Target, the flagellar assembly factor FliW from Acidothermus: MPYTADRRTTVTATAVDVPIINVAGSLAGFPDAHRFALVRVRPDTPLLFRMVCLDLPGLEFVAAAPFPFFPEYAPEIDDETAERLELTSSADAVLLVLLTVGPTIAETTANLFAPIVVNVHTGMASQVPLVGSGYSLREPLRRPT

Starting minibinder: MDFEDMSPEEKEETLEELEEMLFEEGLRFVREHGRKRPAQAASLIRAAAAFGGRAAEALRAQL

The site centers on FliW's hydrophobic L47, L48, F67, P68 and F69. The binder's first helix covers this patch and the target's V41–T45 stretch, while its second helix runs past target S90–V94 toward V120.

Every structure and binding verdict here comes from computation rather than experiment. Each round mutates the parent, meaning the best binder so far, and is judged against it.

Problem 1. Classify the T14A/M21L variant as affinity-enhancing, affinity-reducing or neutral.

Solution. Predicted neutral, so the parent stays. In helix 1, position 14 only grazes the target with either side chain. Leucine at 21 keeps target I105 but loses F69. New contacts elsewhere, including a salt bridge from binder E24 to target R143, may compensate.

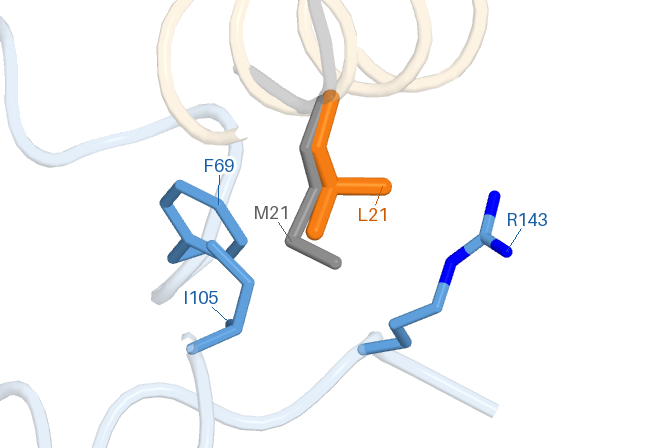
M21L beside target F69, I105 and R143, with the old side chain gray, the new one orange and target residues blue. Each close-up shows one of several predicted models, with close polar atoms joined by dashes; a bond that most other predictions lack is treated as absent in the text.

Problem 2. Briefly: E19N and binding?

Solution. No predicted effect, and the parent stands. Glutamate at this helix 1 position hydrogen-bonds to target T45 and the backbone of L47 and L48. Asparagine preserves those bonds, suggesting that hydrogen bonding matters more here than negative charge.

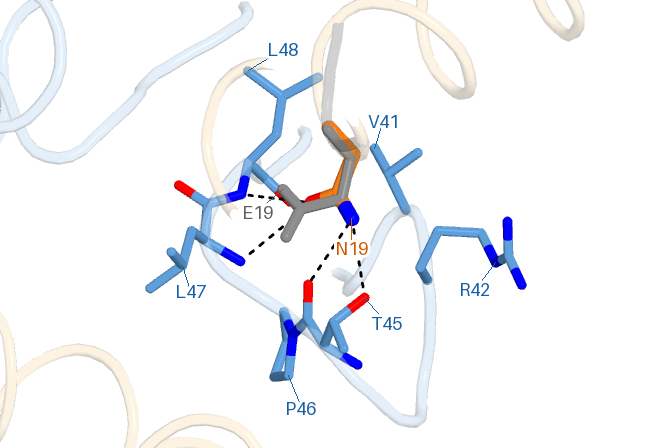
E19N with target R42, T45, L47 and L48.

Problem 3. What happens to binding when the binder carries S43N?

Solution. Binding is predicted to improve, and this variant becomes the parent. The small serine in helix 2 hardly reaches FliW. Asparagine rests against target F67 and V94 and hydrogen-bonds to the backbone of A93 and L95, so its longer, polar side chain probably bridges a gap.

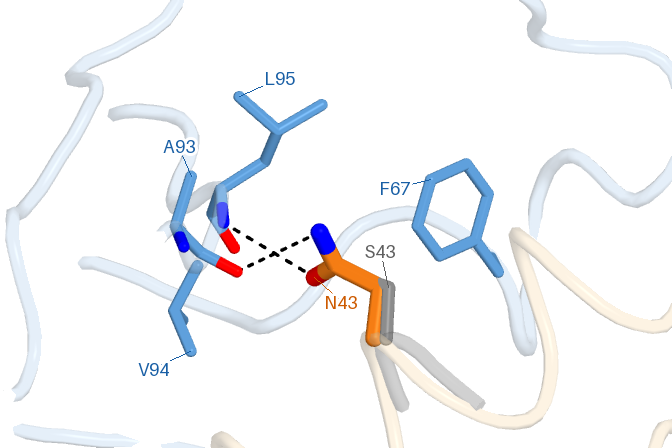
S43N with target F67, A93, V94 and L95.

Problem 4. Is M1W/T14P/R28Q affinity-enhancing, affinity-reducing or neutral?

Solution. Computed to be neutral, so none is kept. The N-terminal tryptophan covers target V101–P103, where methionine only brushed P103, but binder M6 loses that proline. In helix 1, positions 14 and 28 give up contacts that were already marginal.

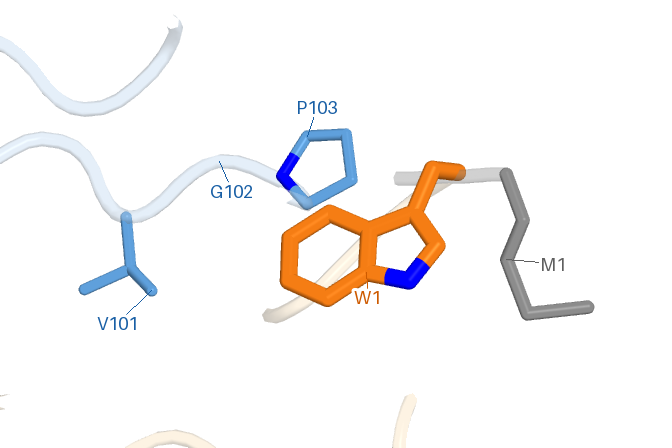
M1W with target V101, G102 and P103.

Problem 5. In brief, what does R46K do to binding?

Solution. It impairs predicted binding and is dropped. From helix 2, arginine hydrogen-bonds to the backbone of target S90, A91 and A93. Lysine keeps the charge and packing but bonds only to A91. Arginine's broad guanidinium group probably spans backbone oxygens that an amine cannot.

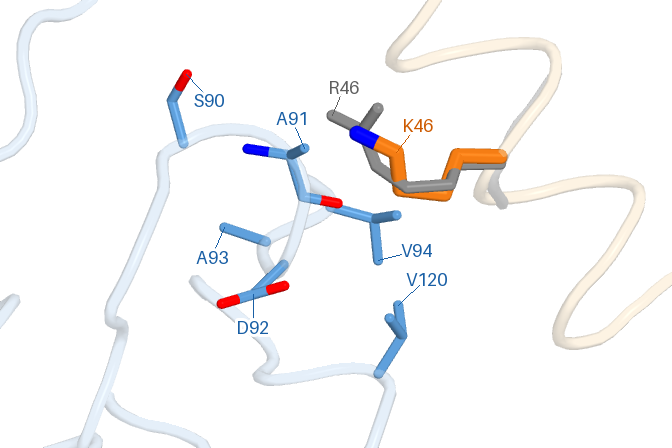
R46K with target S90–V94 and V120.

Problem 6. How does binding respond to R46L?

Solution. It is expected to deteriorate, so arginine stays. Leucine still lies against target V94 and V120 and now meets D92, but its side chain cannot form hydrogen bonds. Packing alone seems a poor substitute for them.

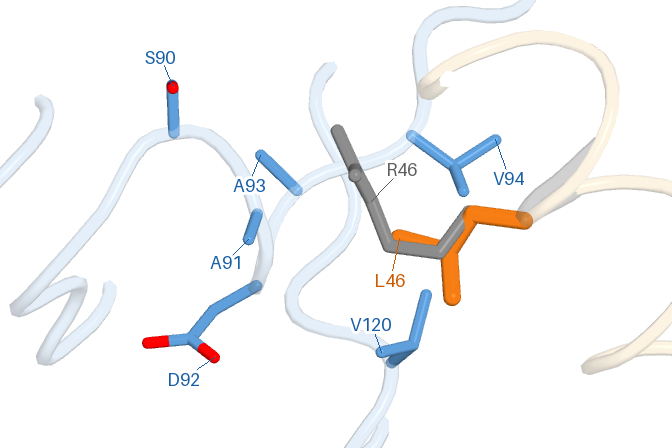
R46L with target S90–V94 and V120.

Problem 7. Classify the effect of L22I/F29L on affinity.

Solution. Predicted affinity-reducing, and the parent remains. Both helix 1 positions keep their target partners: L47, L48, P68 and F69 for position 22, and F67 and P71 for position 29. Elsewhere, binder E19 loses its bond to target L48 and binder H33 leaves target P71, though other polar contacts form. The contacts do not clearly explain the decline, and neither mutation is tested alone.

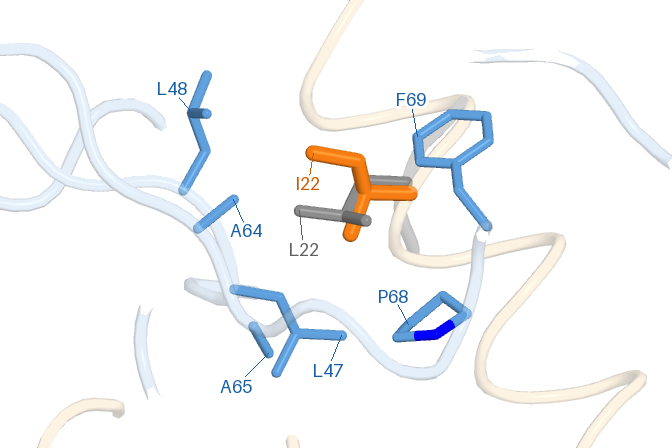
L22I with target L47, L48, P68 and F69.

Problem 8. Briefly: E19K/E25D/R46L and binding?

Solution. They greatly impair predicted binding and are discarded. Lysine at 19 loses the hydrogen bonds to target T45, L47 and L48 and brings positive charge near R42. Aspartate at 25 trades target F69 for a salt bridge with R142, while leucine at 46 again forfeits the backbone bonds. The drop exceeds that of R46L alone, plausibly because of the disruption at 19.

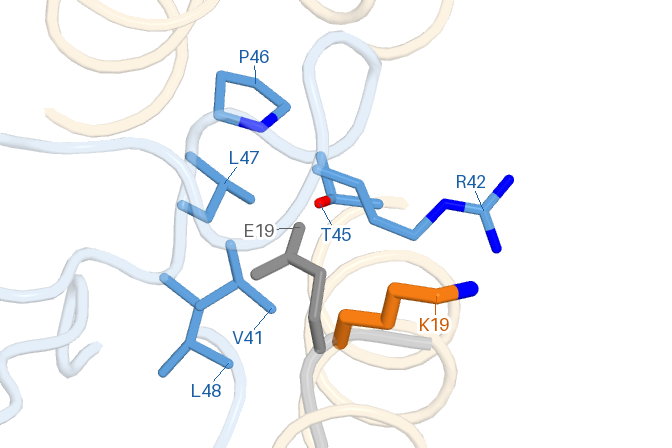
E19K with target R42, T45, L47 and L48.

Problem 9. What happens to binding with M1F/R28F/A50D?

Solution. Modelled binding deteriorates, so the parent stays. Phenylalanine at 1 settles on target G102 and P103, while the one at 28 finds no lasting partner. In helix 2, aspartate at 50 touches target V120 as alanine did, and binder R46 loses target V94. A charge against valine may be costly, but this round does not isolate it.

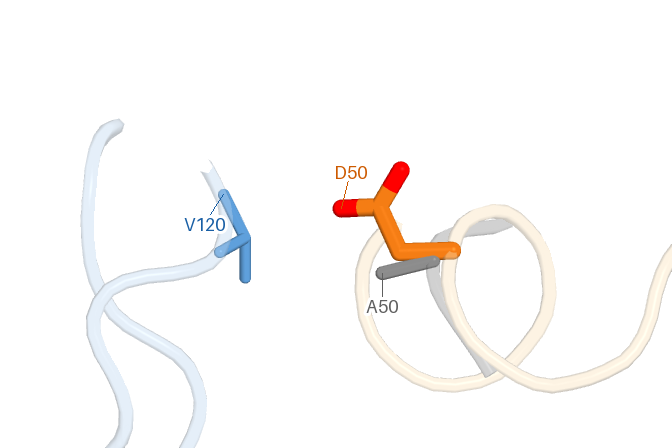
A50D beside target V120.

Problem 10. Is R46L/A50Y affinity-enhancing, affinity-reducing or neutral?

Solution. Computed to be affinity-reducing, and not retained. Tyrosine at 50 keeps target V120 and extends to P19, but leucine at 46 lacks the bonds to target S90, A91 and A93. The added packing apparently cannot repay that loss.

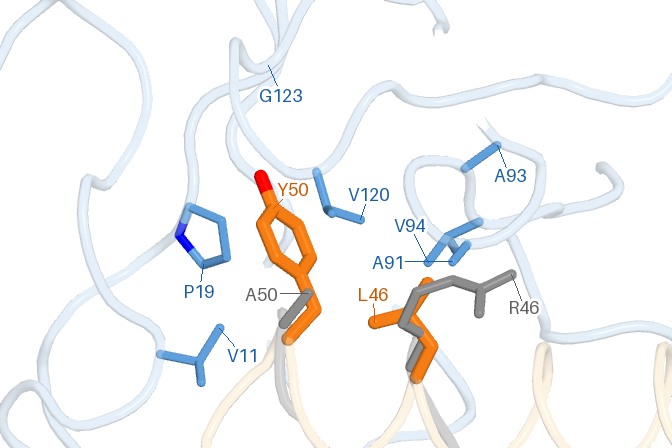
R46L and A50Y with target P19, A91, A93, V94 and V120.

Problem 11. In short, how does Q40F/R46K affect binding?

Solution. It sharply impairs predicted binding, and the parent stands. In helix 2, phenylalanine at 40 keeps target F67 and adds A74. Lysine at 46 again bonds only to target A91, and binder N43 slips off target V94. The result is worse than R46K alone, suggesting that Q40F adds a cost in this combination despite touching more surface.

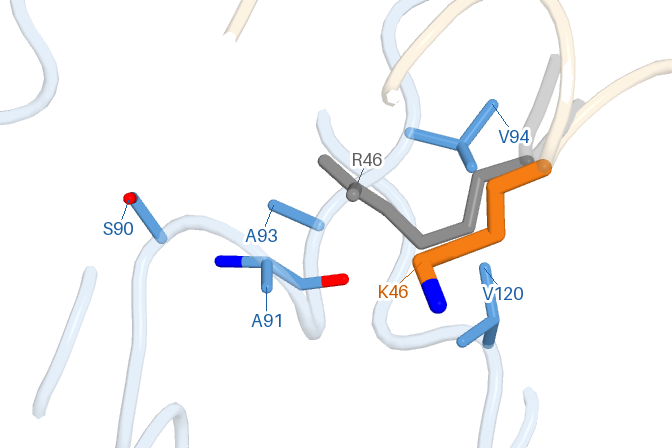
R46K with target S90, A91, A93, V94 and V120.

Problem 12. What becomes of binding when the binder carries F3Y/F23I/A47P?

Solution. It is predicted to deteriorate severely, so all are dropped. In the parent, these positions touch target V101, T45 and V94, respectively. The variant cannot be placed reliably on FliW, leaving no new contacts to interpret. Proline lacks a backbone NH and may distort helix 2, though the other mutations could contribute.

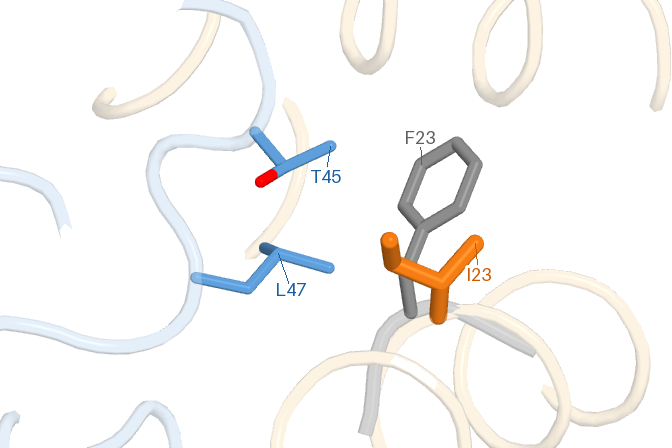
F23I with target T45 and L47.

Problem 13. Classify F29A by its effect on affinity.

Solution. Predicted neutral, leaving the parent unchanged. Alanine keeps target F67 and exchanges P71 for P68, while binder V30 and A41 also come against target F67. Neighbors seem able to cover for the missing ring.

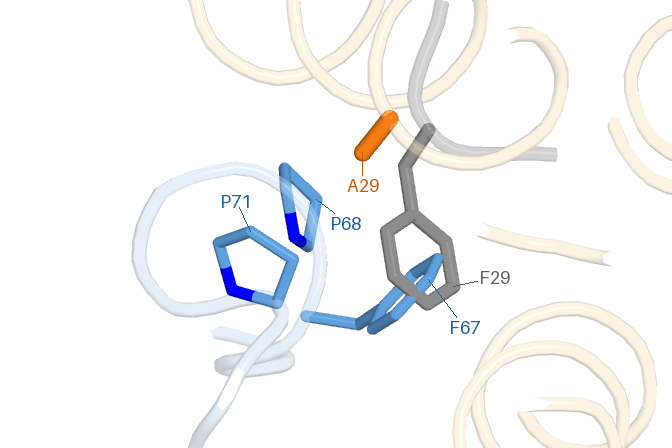
F29A with target F67, P68 and P71.

Problem 14. Briefly: L22F/F51Y/R54H and binding?

Solution. They improve predicted binding, and all three enter the parent. Phenylalanine at 22 gives up target L47, keeps L48, P68 and F69, and gains A64, L99 and L141, a hydrophobic pocket that plausibly suits a ring. At loop position 51, tyrosine retains target P19, L38 and F49, loses V94 and V118, and adds a backbone hydrogen bond with R40. In helix 3, position 54 goes from grazing target D44 to bonding with it backbone to backbone. The credit cannot be divided among them.

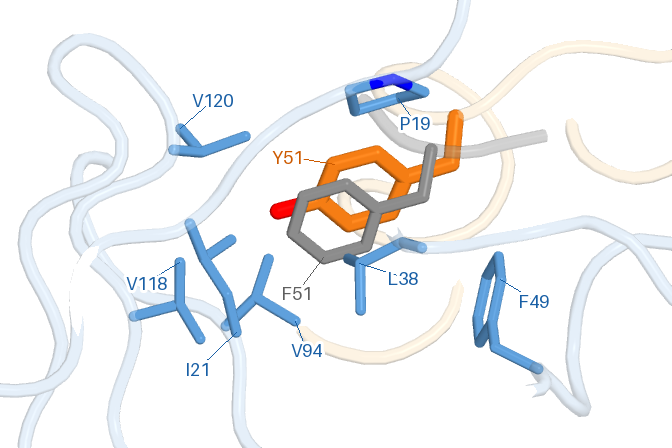
F51Y with target P19, L38, F49 and V94.

Problem 15. What happens to binding with E25Y?

Solution. It is expected to stay level, so glutamate remains. Both side chains lie against target P68, F69 and P144. Tyrosine replaces the salt bridge to target R143 with packing against it, apparently an even exchange.

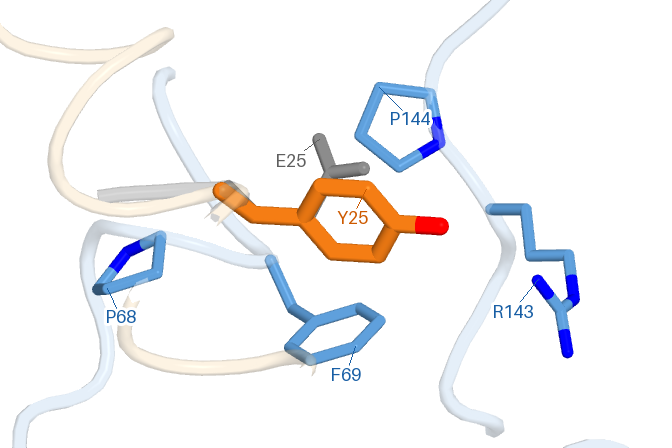
E25Y with target P68, F69, R143 and P144.

Problem 16. Classify L18F/A50L as affinity-enhancing, affinity-reducing or neutral.

Solution. Predicted affinity-enhancing, and both are kept. In helix 1, position 18 shifts from target L48 to V101, T104 and I105. Leucine at 50 reaches target F49, whereas alanine only skimmed V120. The larger hydrophobic side chains probably fill space better, though neither is tested alone. The gain comes despite binder H54 losing its bond to target D44.

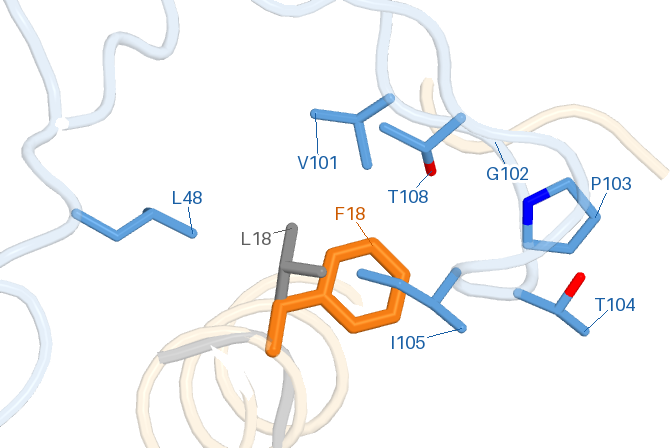
L18F with target L48, V101, T104 and I105.

The best design overall carries L18F, L22F, S43N, A50L, F51Y and R54H. It has a confidently modelled interface and is predicted to bind far better than the start.

Final sequence: MDFEDMSPEEKEETLEEFEEMFFEEGLRFVREHGRKRPAQAANLIRAAALYGGHAAEALRAQL

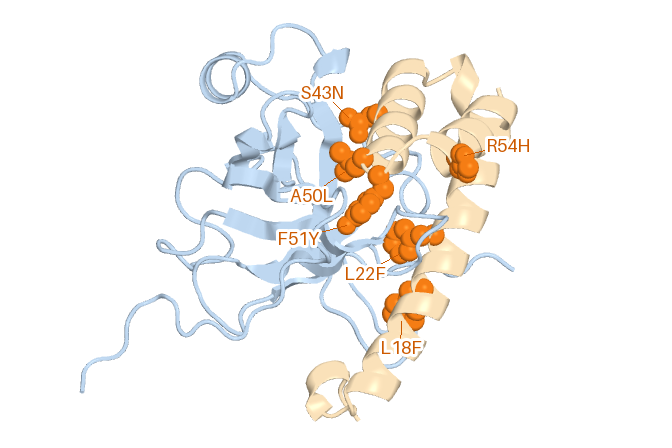
The final complex, with FliW pale blue, the binder pale orange and side chains that differ from the start as orange spheres.

The predictions favor a binder that combines hydrophobic packing with hydrogen bonds to FliW's backbone. The clearest preferences are asparagine at 43, bonding to target A93 and L95, and arginine at 46, bonding to target S90, A91 and A93. Position 19 suits a hydrogen-bonding side chain, either glutamate or asparagine, facing target T45–L48.

Around these anchors, they favor phenylalanine at 22 in the pocket by target L48 and F69, phenylalanine at 18 toward target V101 and I105, and leucine at 50 and tyrosine at 51 against target F49. These choices are supported only in combination. Binder positions 25 and 29 appear more forgiving, accepting tyrosine and alanine, respectively.

The predictions argue directly against lysine or leucine at 46. More tentatively, because each came with other mutations, they advise avoiding positive charge at 19 near target R42, isoleucine at 22, phenylalanine at 40, proline at 47 and aspartate at 50.